# Shaping a minibinder against a PepSY domain-containing protein

The target is a PepSY domain-containing protein from Paenibacillaceae, possibly just one domain of it: MTEAEAKRIALEFVSNQSSEHYSLNFISINRSPRNSKHWSIAFEVRPAGGGVLEGPVFVIVDEDNGNAWFFG

The starting design is a minibinder of 92 residues: SIVMDKFLEQQLKSLARRAKEAREEGEDFNTSIIVFDEEKGLYALRYKVKVNDDGSLTLTPKKVTKAGPGEPDEEVVEEATDIIEEKLEEEQ

Backbone model:
């Protein structure tokens, strides 16, 4: 799985969590330090009315099966 | 009140998975949950999750931030903590 494919999966996963009240915007993508088979994609959270919530949210993408979830 | 939207549902699902792993390993962990309150806005809540000897979990709020001006409202923190605790008990 390429970096571009992992990013696409993460963006699709986040779009499924869409809200009119806030958005999740892509920041970066890296290999997960916890598992070399995982990609870690950072998103910032912005309220619709402005500002930015402190701290990113991370989506993990499994390179082997394409599953995505929020890092918890 | 806090909206149970798809974003919160997915965060809770992932937290429940992490909690199961933590109970199996016997290791405490930290987590952040983002909630949207329809009146009070967007919050990030950081918790320490302690794995007790009996397998139960204890949540301690460590930091609360909100988007925008003003102080975090404790009612949001209390409601979020209740939601998280209920989810973790349900998934046990």
């Amino acid at each position: 799985m390429t970096e571009a494919e992992a990013k696409r999966i993460a963006l699709e996963f986040v779009s499924n969590q869409s809200s009119e009240h806030y958005s999740l915007n892509f920041i970066s993508i890296n290999r997960s330090p916890r598992n070399s088979k995982h990609w870690s994609i950072a998103f910032e959270v912005r309220p619709a009315g402005g500002g930015v919530l402190e701290g990113p949210v991370f989506v993990i993408v499994d390179e082997d099966n394409g599953n995505a979830w929020f890092f918890g | 009140s806090i909206v149970m939207d798809k974003f919160l549902e997915q965060q809770l699902k992932s937290l429940a998975r992490r909690a199961k792993e933590a109970r199996e390993e016997g290791e405490d962990f930290n987590t952040s949950i983002i909630v949207f309150d329809e009146e009070k806005g967007l919050y990030a809540l950081r918790y320490k999750v302690k794995v007790n000897d009996d397998g139960s979990l204890t949540l301690t709020p460590k930091k609360v931030t909100k988007a925008g001006p003003g102080e975090p409202d404790e009612e949001v923190v209390e409601e979020a903590t209740d939601i998280i605790e209920e989810k973790l008990e349900e998934e046990q």

The site on the target combines aromatic side chains (F13, Y22 and F70) with aliphatic ones (L24, V45, P47, L53 and V57), along with the polar H21 and acidic E54. The binder's first helix lies against target F13, Y22, L24, F70 and G72. Its first two strands meet target H21, Y22 and several residues between V45 and V57.

All structures and effects on binding described here are computed, not measured. Each candidate carries one mutation in the binder and is compared with the template, meaning the best design so far.

## The strands and their surroundings

The first candidate, I34V, shortens an isoleucine on the binder's first strand that rests against target L53 and V57. Predicted binding is stronger, and V34 enters the template. The valine keeps L53 but no longer reaches V57. Elsewhere, binder L42 loses target L53, and binder K63 loses its salt bridge to target E54. These losses do not explain the gain, though a smaller side chain that still suits a strand may let the surfaces settle together more easily.

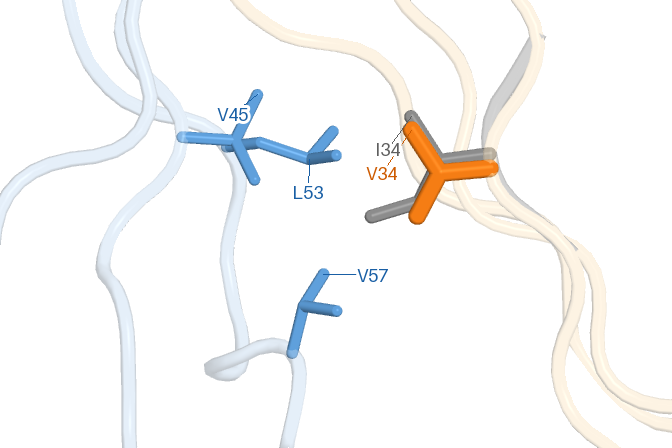
I34V beside target V45, L53 and V57, with the old side chain in gray, the new one in orange and target residues in blue. These views use one predicted model apiece and draw its polar contacts as dashes; the text follows the consensus of the predictions, so the two can differ.

E85K reverses a charge on the binder's second helix, where the glutamate has no lasting contact with the target. Predicted binding is about the same, so E85 stays. The lysine finds no partner either, probably because it is too far from the site.

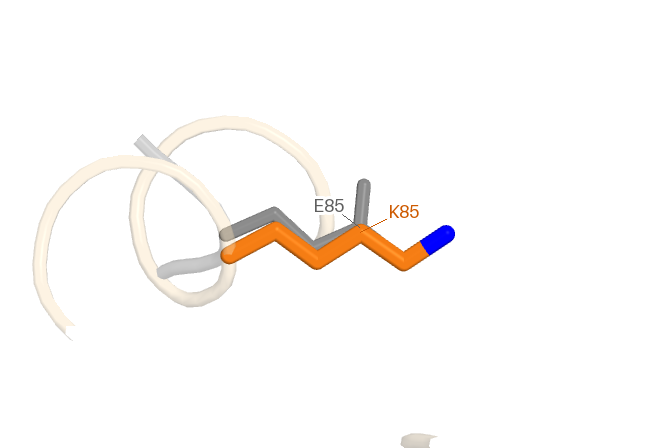
E85K, with no target residue near enough to draw.

On the second strand, G41D puts an acidic side chain on a glycine that does not engage the target. There is no real change in predicted binding, and the template keeps G41. The aspartate only grazes target P47. Meanwhile binder L42 regains target L53 and binder A67 loses it, an exchange that may roughly cancel.

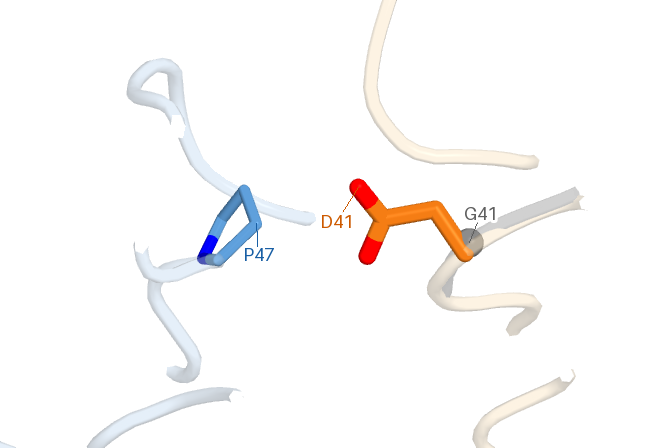
G41D next to target P47.

S32Q lengthens a first-strand serine that makes no consistent contact with the target. This candidate has stronger predicted binding and becomes the template. The glutamine forms a hydrogen bond to the backbone of target P56, while binder L42 returns to target L53 and binder K63 to target E54. The likely advantage is reach: glutamine can carry a hydrogen-bond donor to a backbone carbonyl too distant for serine.

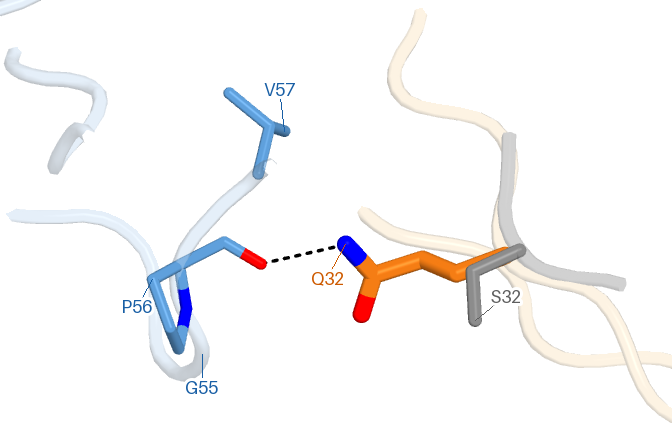
S32Q with target G55, P56 and V57.

## The first helix and the second strand

Q10E swaps an amide for a carboxylate in the first helix, where the template's glutamine leans on target F70. Predicted binding holds level, and Q10 is retained. The glutamate lies against target F13 and F70. The two side chains are nearly the same shape, which may matter more to these rings than the charge at the tip.

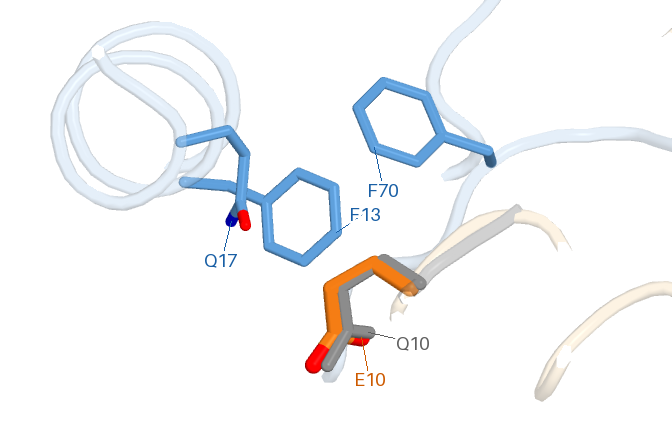
Q10E among target F13, Q17 and F70.

A44G removes the methyl group with which this second-strand position touches target L53. The mutation leaves predicted binding essentially unchanged and is not carried forward. Glycine scarcely reaches L53, which suggests that the alanine's small contact contributes little.

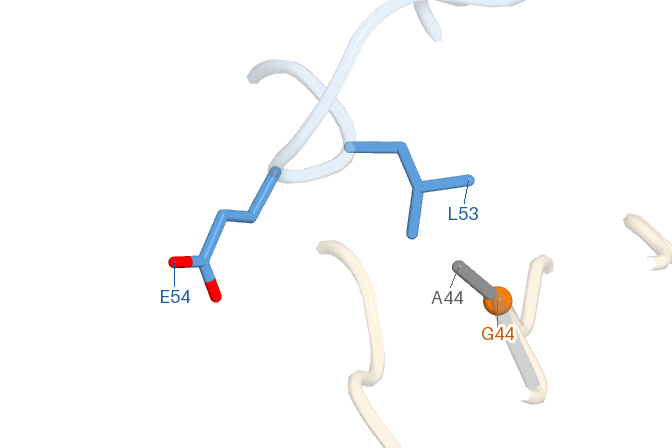
A44G near target L53 and E54.

Back on the first helix, S14G removes a serine that hydrogen-bonds to the backbone of target F70. Predicted binding comes out stronger, so G14 joins V34 and Q32 in the template. The glycine only brushes target F70 and G72. Binder R18 now sits near the similarly charged target R34, and binder A67 loses contact with target L53. None of this accounts for the improvement, and glycine usually destabilizes a helix. One possibility is that removing the side chain lets the helix sit more comfortably against the target.

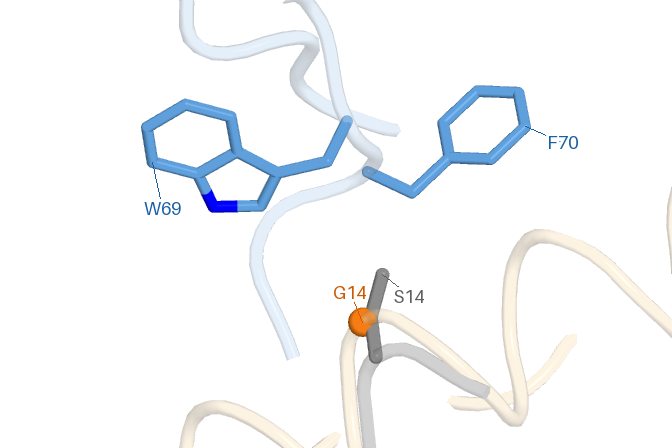
S14G beside target W69 and F70.

## Across the sheet and its neighboring loop

K62E reverses the charge of a third-strand lysine with no regular partner on the target. Predicted binding hardly moves, and K62 remains. The glutamate is equally unengaged, so the target probably senses little of either charge.

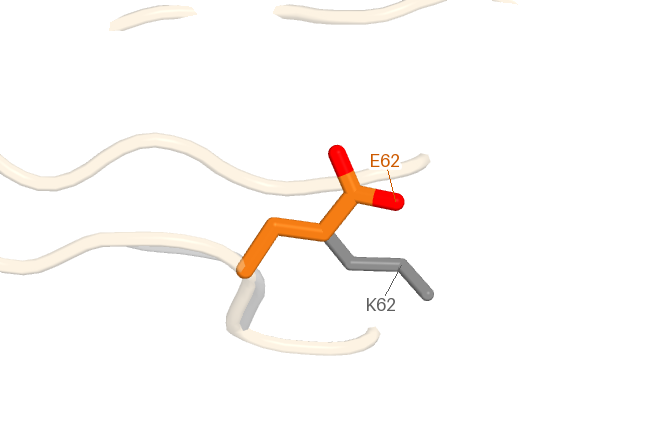
K62E, with no target residue within drawing range.

Q32R replaces the first-strand glutamine, which in the current template hydrogen-bonds to the backbone of target G55 and P56. The candidate matches the template in predicted binding, so Q32 stays. Arginine preserves those bonds, adds another to the backbone of target E54 and lies against G55. Binder F7 and V34 also pick up target V45. Either long donor seems able to do the job, and arginine's extra contacts may be offset by the cost of immobilizing a flexible, charged side chain.

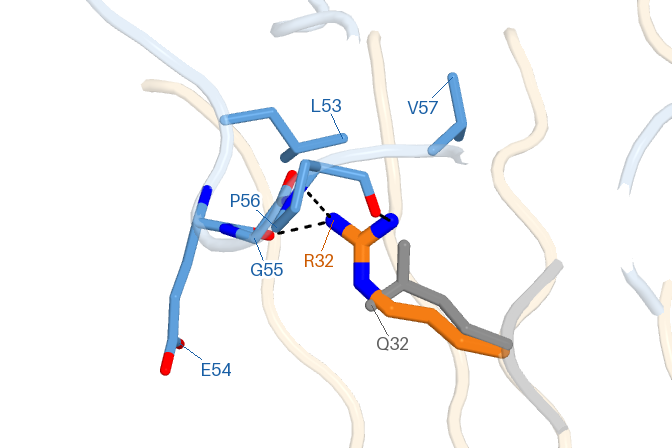
Q32R along target L53, E54, G55, P56 and V57.

L45V shortens a leucine on the binder's second strand that has no persistent contact with the target. With predicted binding much the same, the template keeps its leucine. Valine makes no contact either, and its general preference for strands apparently brings no benefit here.

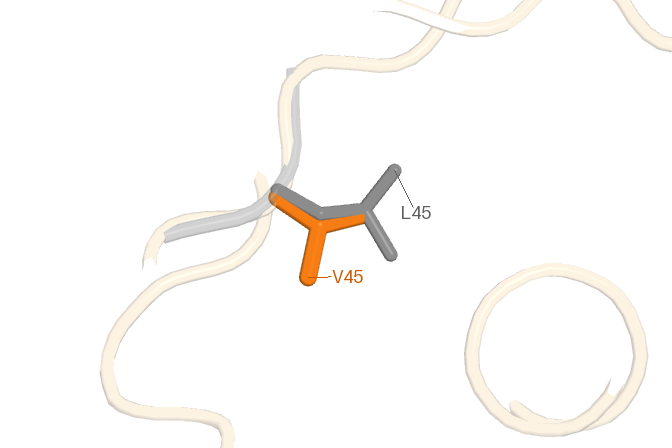
L45V in the binder, with no target residue close enough to show.

V34A trims the first-strand valine that rests on target L53. No clear difference in predicted binding results, and V34 is kept. Alanine barely reaches L53, and binder Q32 loses its bond to the backbone of target P56. However, binder F7 gains target V45 and binder A67 gains target L53, which may compensate. Since alanine matches valine and valine improves on isoleucine, avoiding bulk here may matter more than making contact.

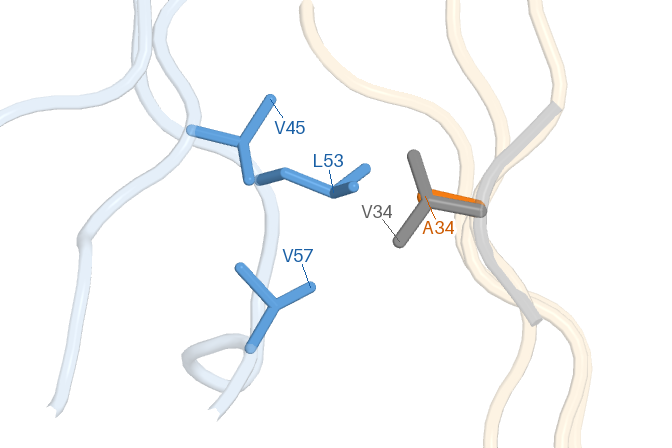
V34A with target V45, L53 and V57.

A67S adds a hydroxyl to a loop alanine that sits against target P47. Predicted binding is neither stronger nor weaker, and A67 stays. Serine touches the same proline without forming a hydrogen bond to the target, so the hydroxyl appears to add nothing.

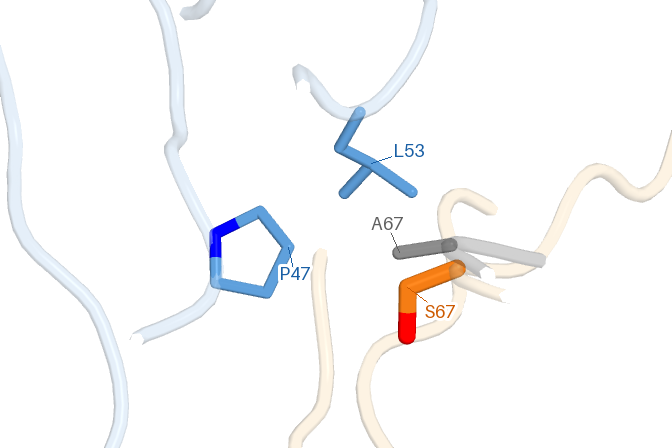
A67S near target P47 and L53.

## The two ends of the first helix

R18Q removes a positive charge from the first helix. The arginine lies against target F71 and G72 and hydrogen-bonds to the G72 backbone, but it is also close to the positive target R34. Predicted binding is weaker, and the template retains R18. Glutamine avoids the like-charge pairing and keeps both the F71 contact and the hydrogen bond, yet it no longer packs against G72. Arginine's longer reach may therefore outweigh any repulsion. Its charge might also suit the carboxyl end of the target chain at G72, although the contacts do not establish this.

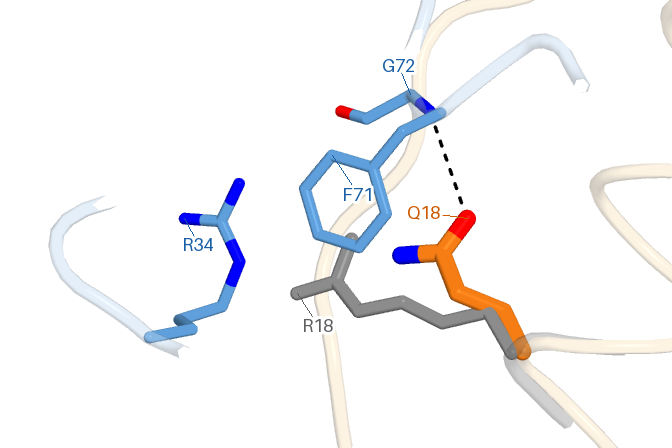
R18Q with target R34, F71 and G72.

Near the start of the helix, F7N puts a small amide in place of a ring surrounded by target Y22, L24, V57 and F70. Here predicted binding is far weaker, so F7 stays. The asparagine touches target Q17 and hydrogen-bonds to its backbone and to target Y22, but the ring's hydrophobic contacts are gone. The effects spread: binder D5 loses its bond to target Y22, binder Q10 loses target F13, and binder V34 shifts from target L53 to Y22 and V45, while binder T65 meets L53. The phenylalanine most likely anchors the interface by burying nonpolar surface, and new hydrogen bonds, which must compete with water, do not replace it.

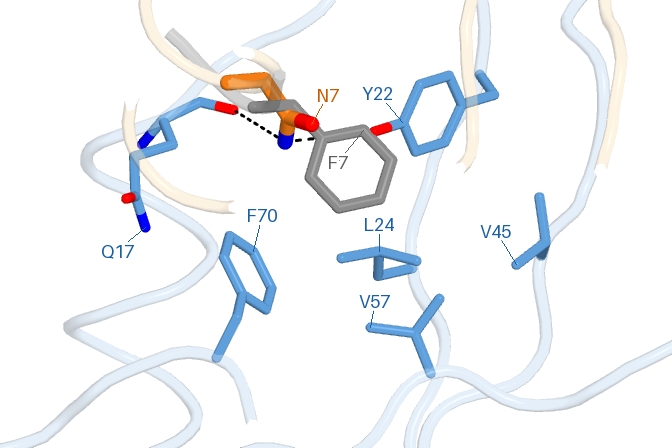
F7N among target Q17, Y22, L24, V45, V57 and F70.

## Around target L53 and E54

A44W places the largest side chain where the second-strand alanine touches target L53. Predicted binding stays about level, and the mutation is not adopted. Tryptophan covers target L53 and E54, binder T65 hydrogen-bonds to E54, and binder F7 and V34 gain target V45. In exchange, binder F7, F36 and L42 lose target V57, Y22 and V45, respectively. The bulk seems to redistribute packing without improving it. Glycine, alanine and tryptophan all fare alike at this position.

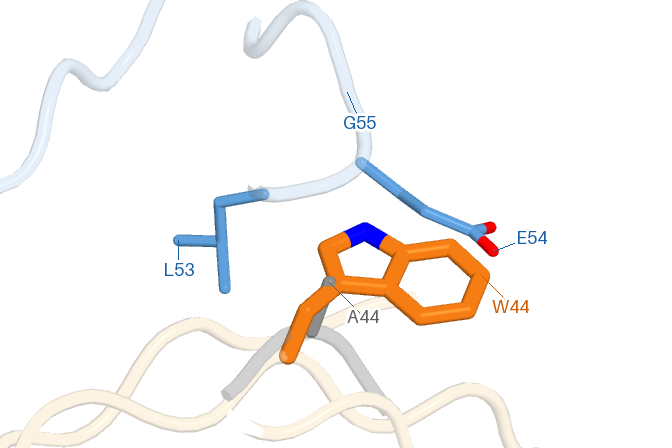
A44W beside target L53, E54 and G55.

K63Y replaces the third-strand lysine that forms a salt bridge with target E54. The result is comparable predicted binding, and K63 remains in the template. Tyrosine lies against the same glutamate and hydrogen-bonds to it. That may be an even trade, or the salt bridge may contribute little to begin with.

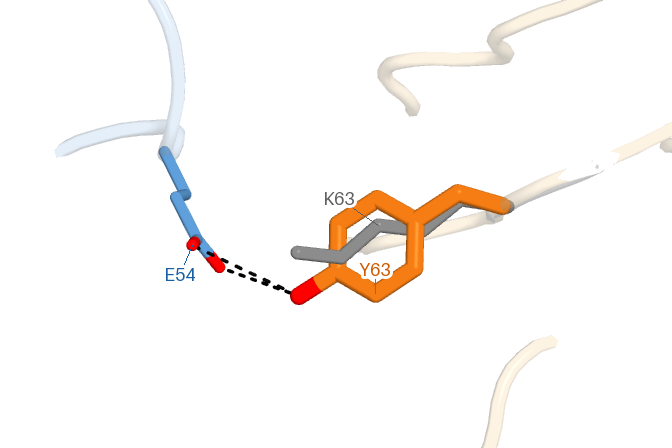
K63Y next to target E54.

## Around target F13, H21 and Y22

Q10M puts a nonpolar side chain in place of the first-helix glutamine, which now touches target F13, Q17 and F70. Predicted binding shows no appreciable shift, so Q10 is kept. Methionine touches the same residues. Together with Q10E, this suggests that a flexible side chain of about this length is enough, whether polar, charged or hydrophobic.

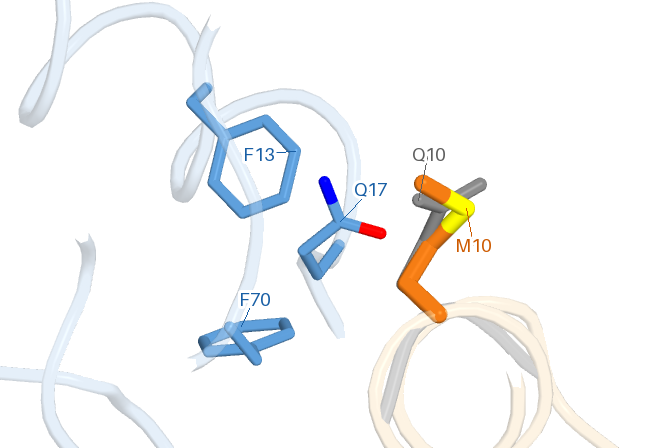
Q10M with target F13, Q17 and F70.

F36Y adds a hydroxyl to the first-strand ring that rests against target H21 and Y22. Candidate and template are about equal in predicted binding, and F36 stays. Tyrosine keeps the packing and adds a hydrogen bond to H21. That bond probably gains little over the ones both groups could make with water.

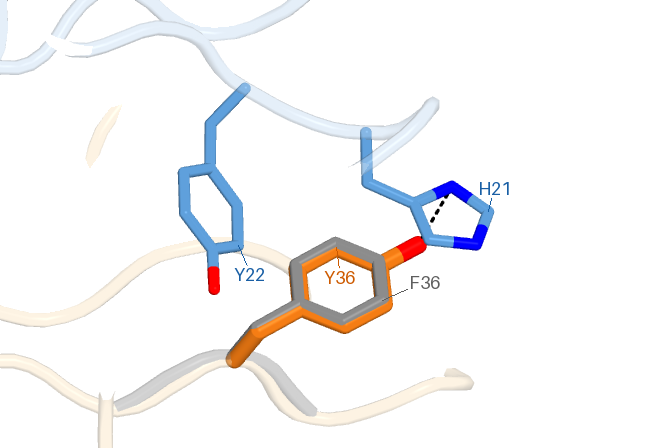
F36Y beside target H21 and Y22.

## The whole interface

The best design overall carries I34V, S32Q and S14G. Its predicted binding is far stronger than that of the starting design, and its interface is modelled with confidence.

Its sequence is: SIVMDKFLEQQLKGLARRAKEAREEGEDFNTQIVVFDEEKGLYALRYKVKVNDDGSLTLTPKKVTKAGPGEPDEEVVEEATDIIEEKLEEEQ

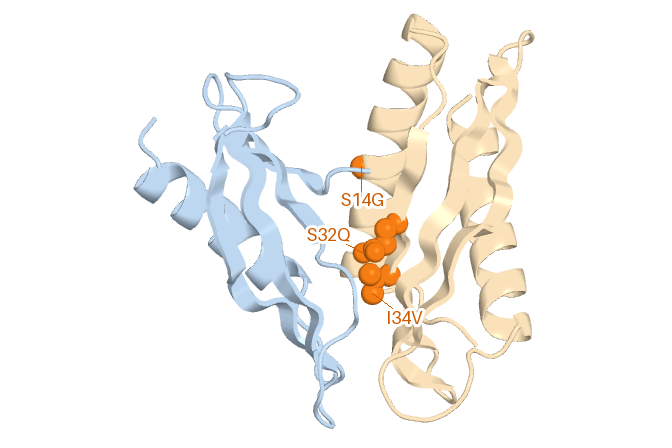
The final complex, with the target in pale blue, the binder in pale orange and the side chains that differ from the start as orange spheres.

Above all, the predictions favor a large hydrophobic side chain at binder position 7, where phenylalanine sits among target Y22, L24, V57 and F70. They also favor arginine at position 18 against target F71 and G72, despite the nearby target R34, and a long hydrogen-bond donor at position 32, either glutamine or arginine, to reach the backbone of target G55 and P56. Small side chains are preferred at position 14 (glycine) and position 34 (valine or alanine).

Around these, binder D5 hydrogen-bonds to target Y22, binder Q11 and R17 touch target F70 and W69, respectively, and binder L42 lies against target Y22, V45, P47 and L53. None of them is mutated, so their importance is untested. Binder positions 10, 36, 44, 63 and 67 contact the target but tolerate the substitutions tried, and mutations away from the interface make no evident difference.

The predictions argue against a small polar residue at position 7, against shortening and neutralizing R18, and against returning to serine at 14 or 32 or to isoleucine at 34. They also caution against judging a mutation by its added contacts alone, since a new hydrogen bond on this target often leaves predicted binding where it was.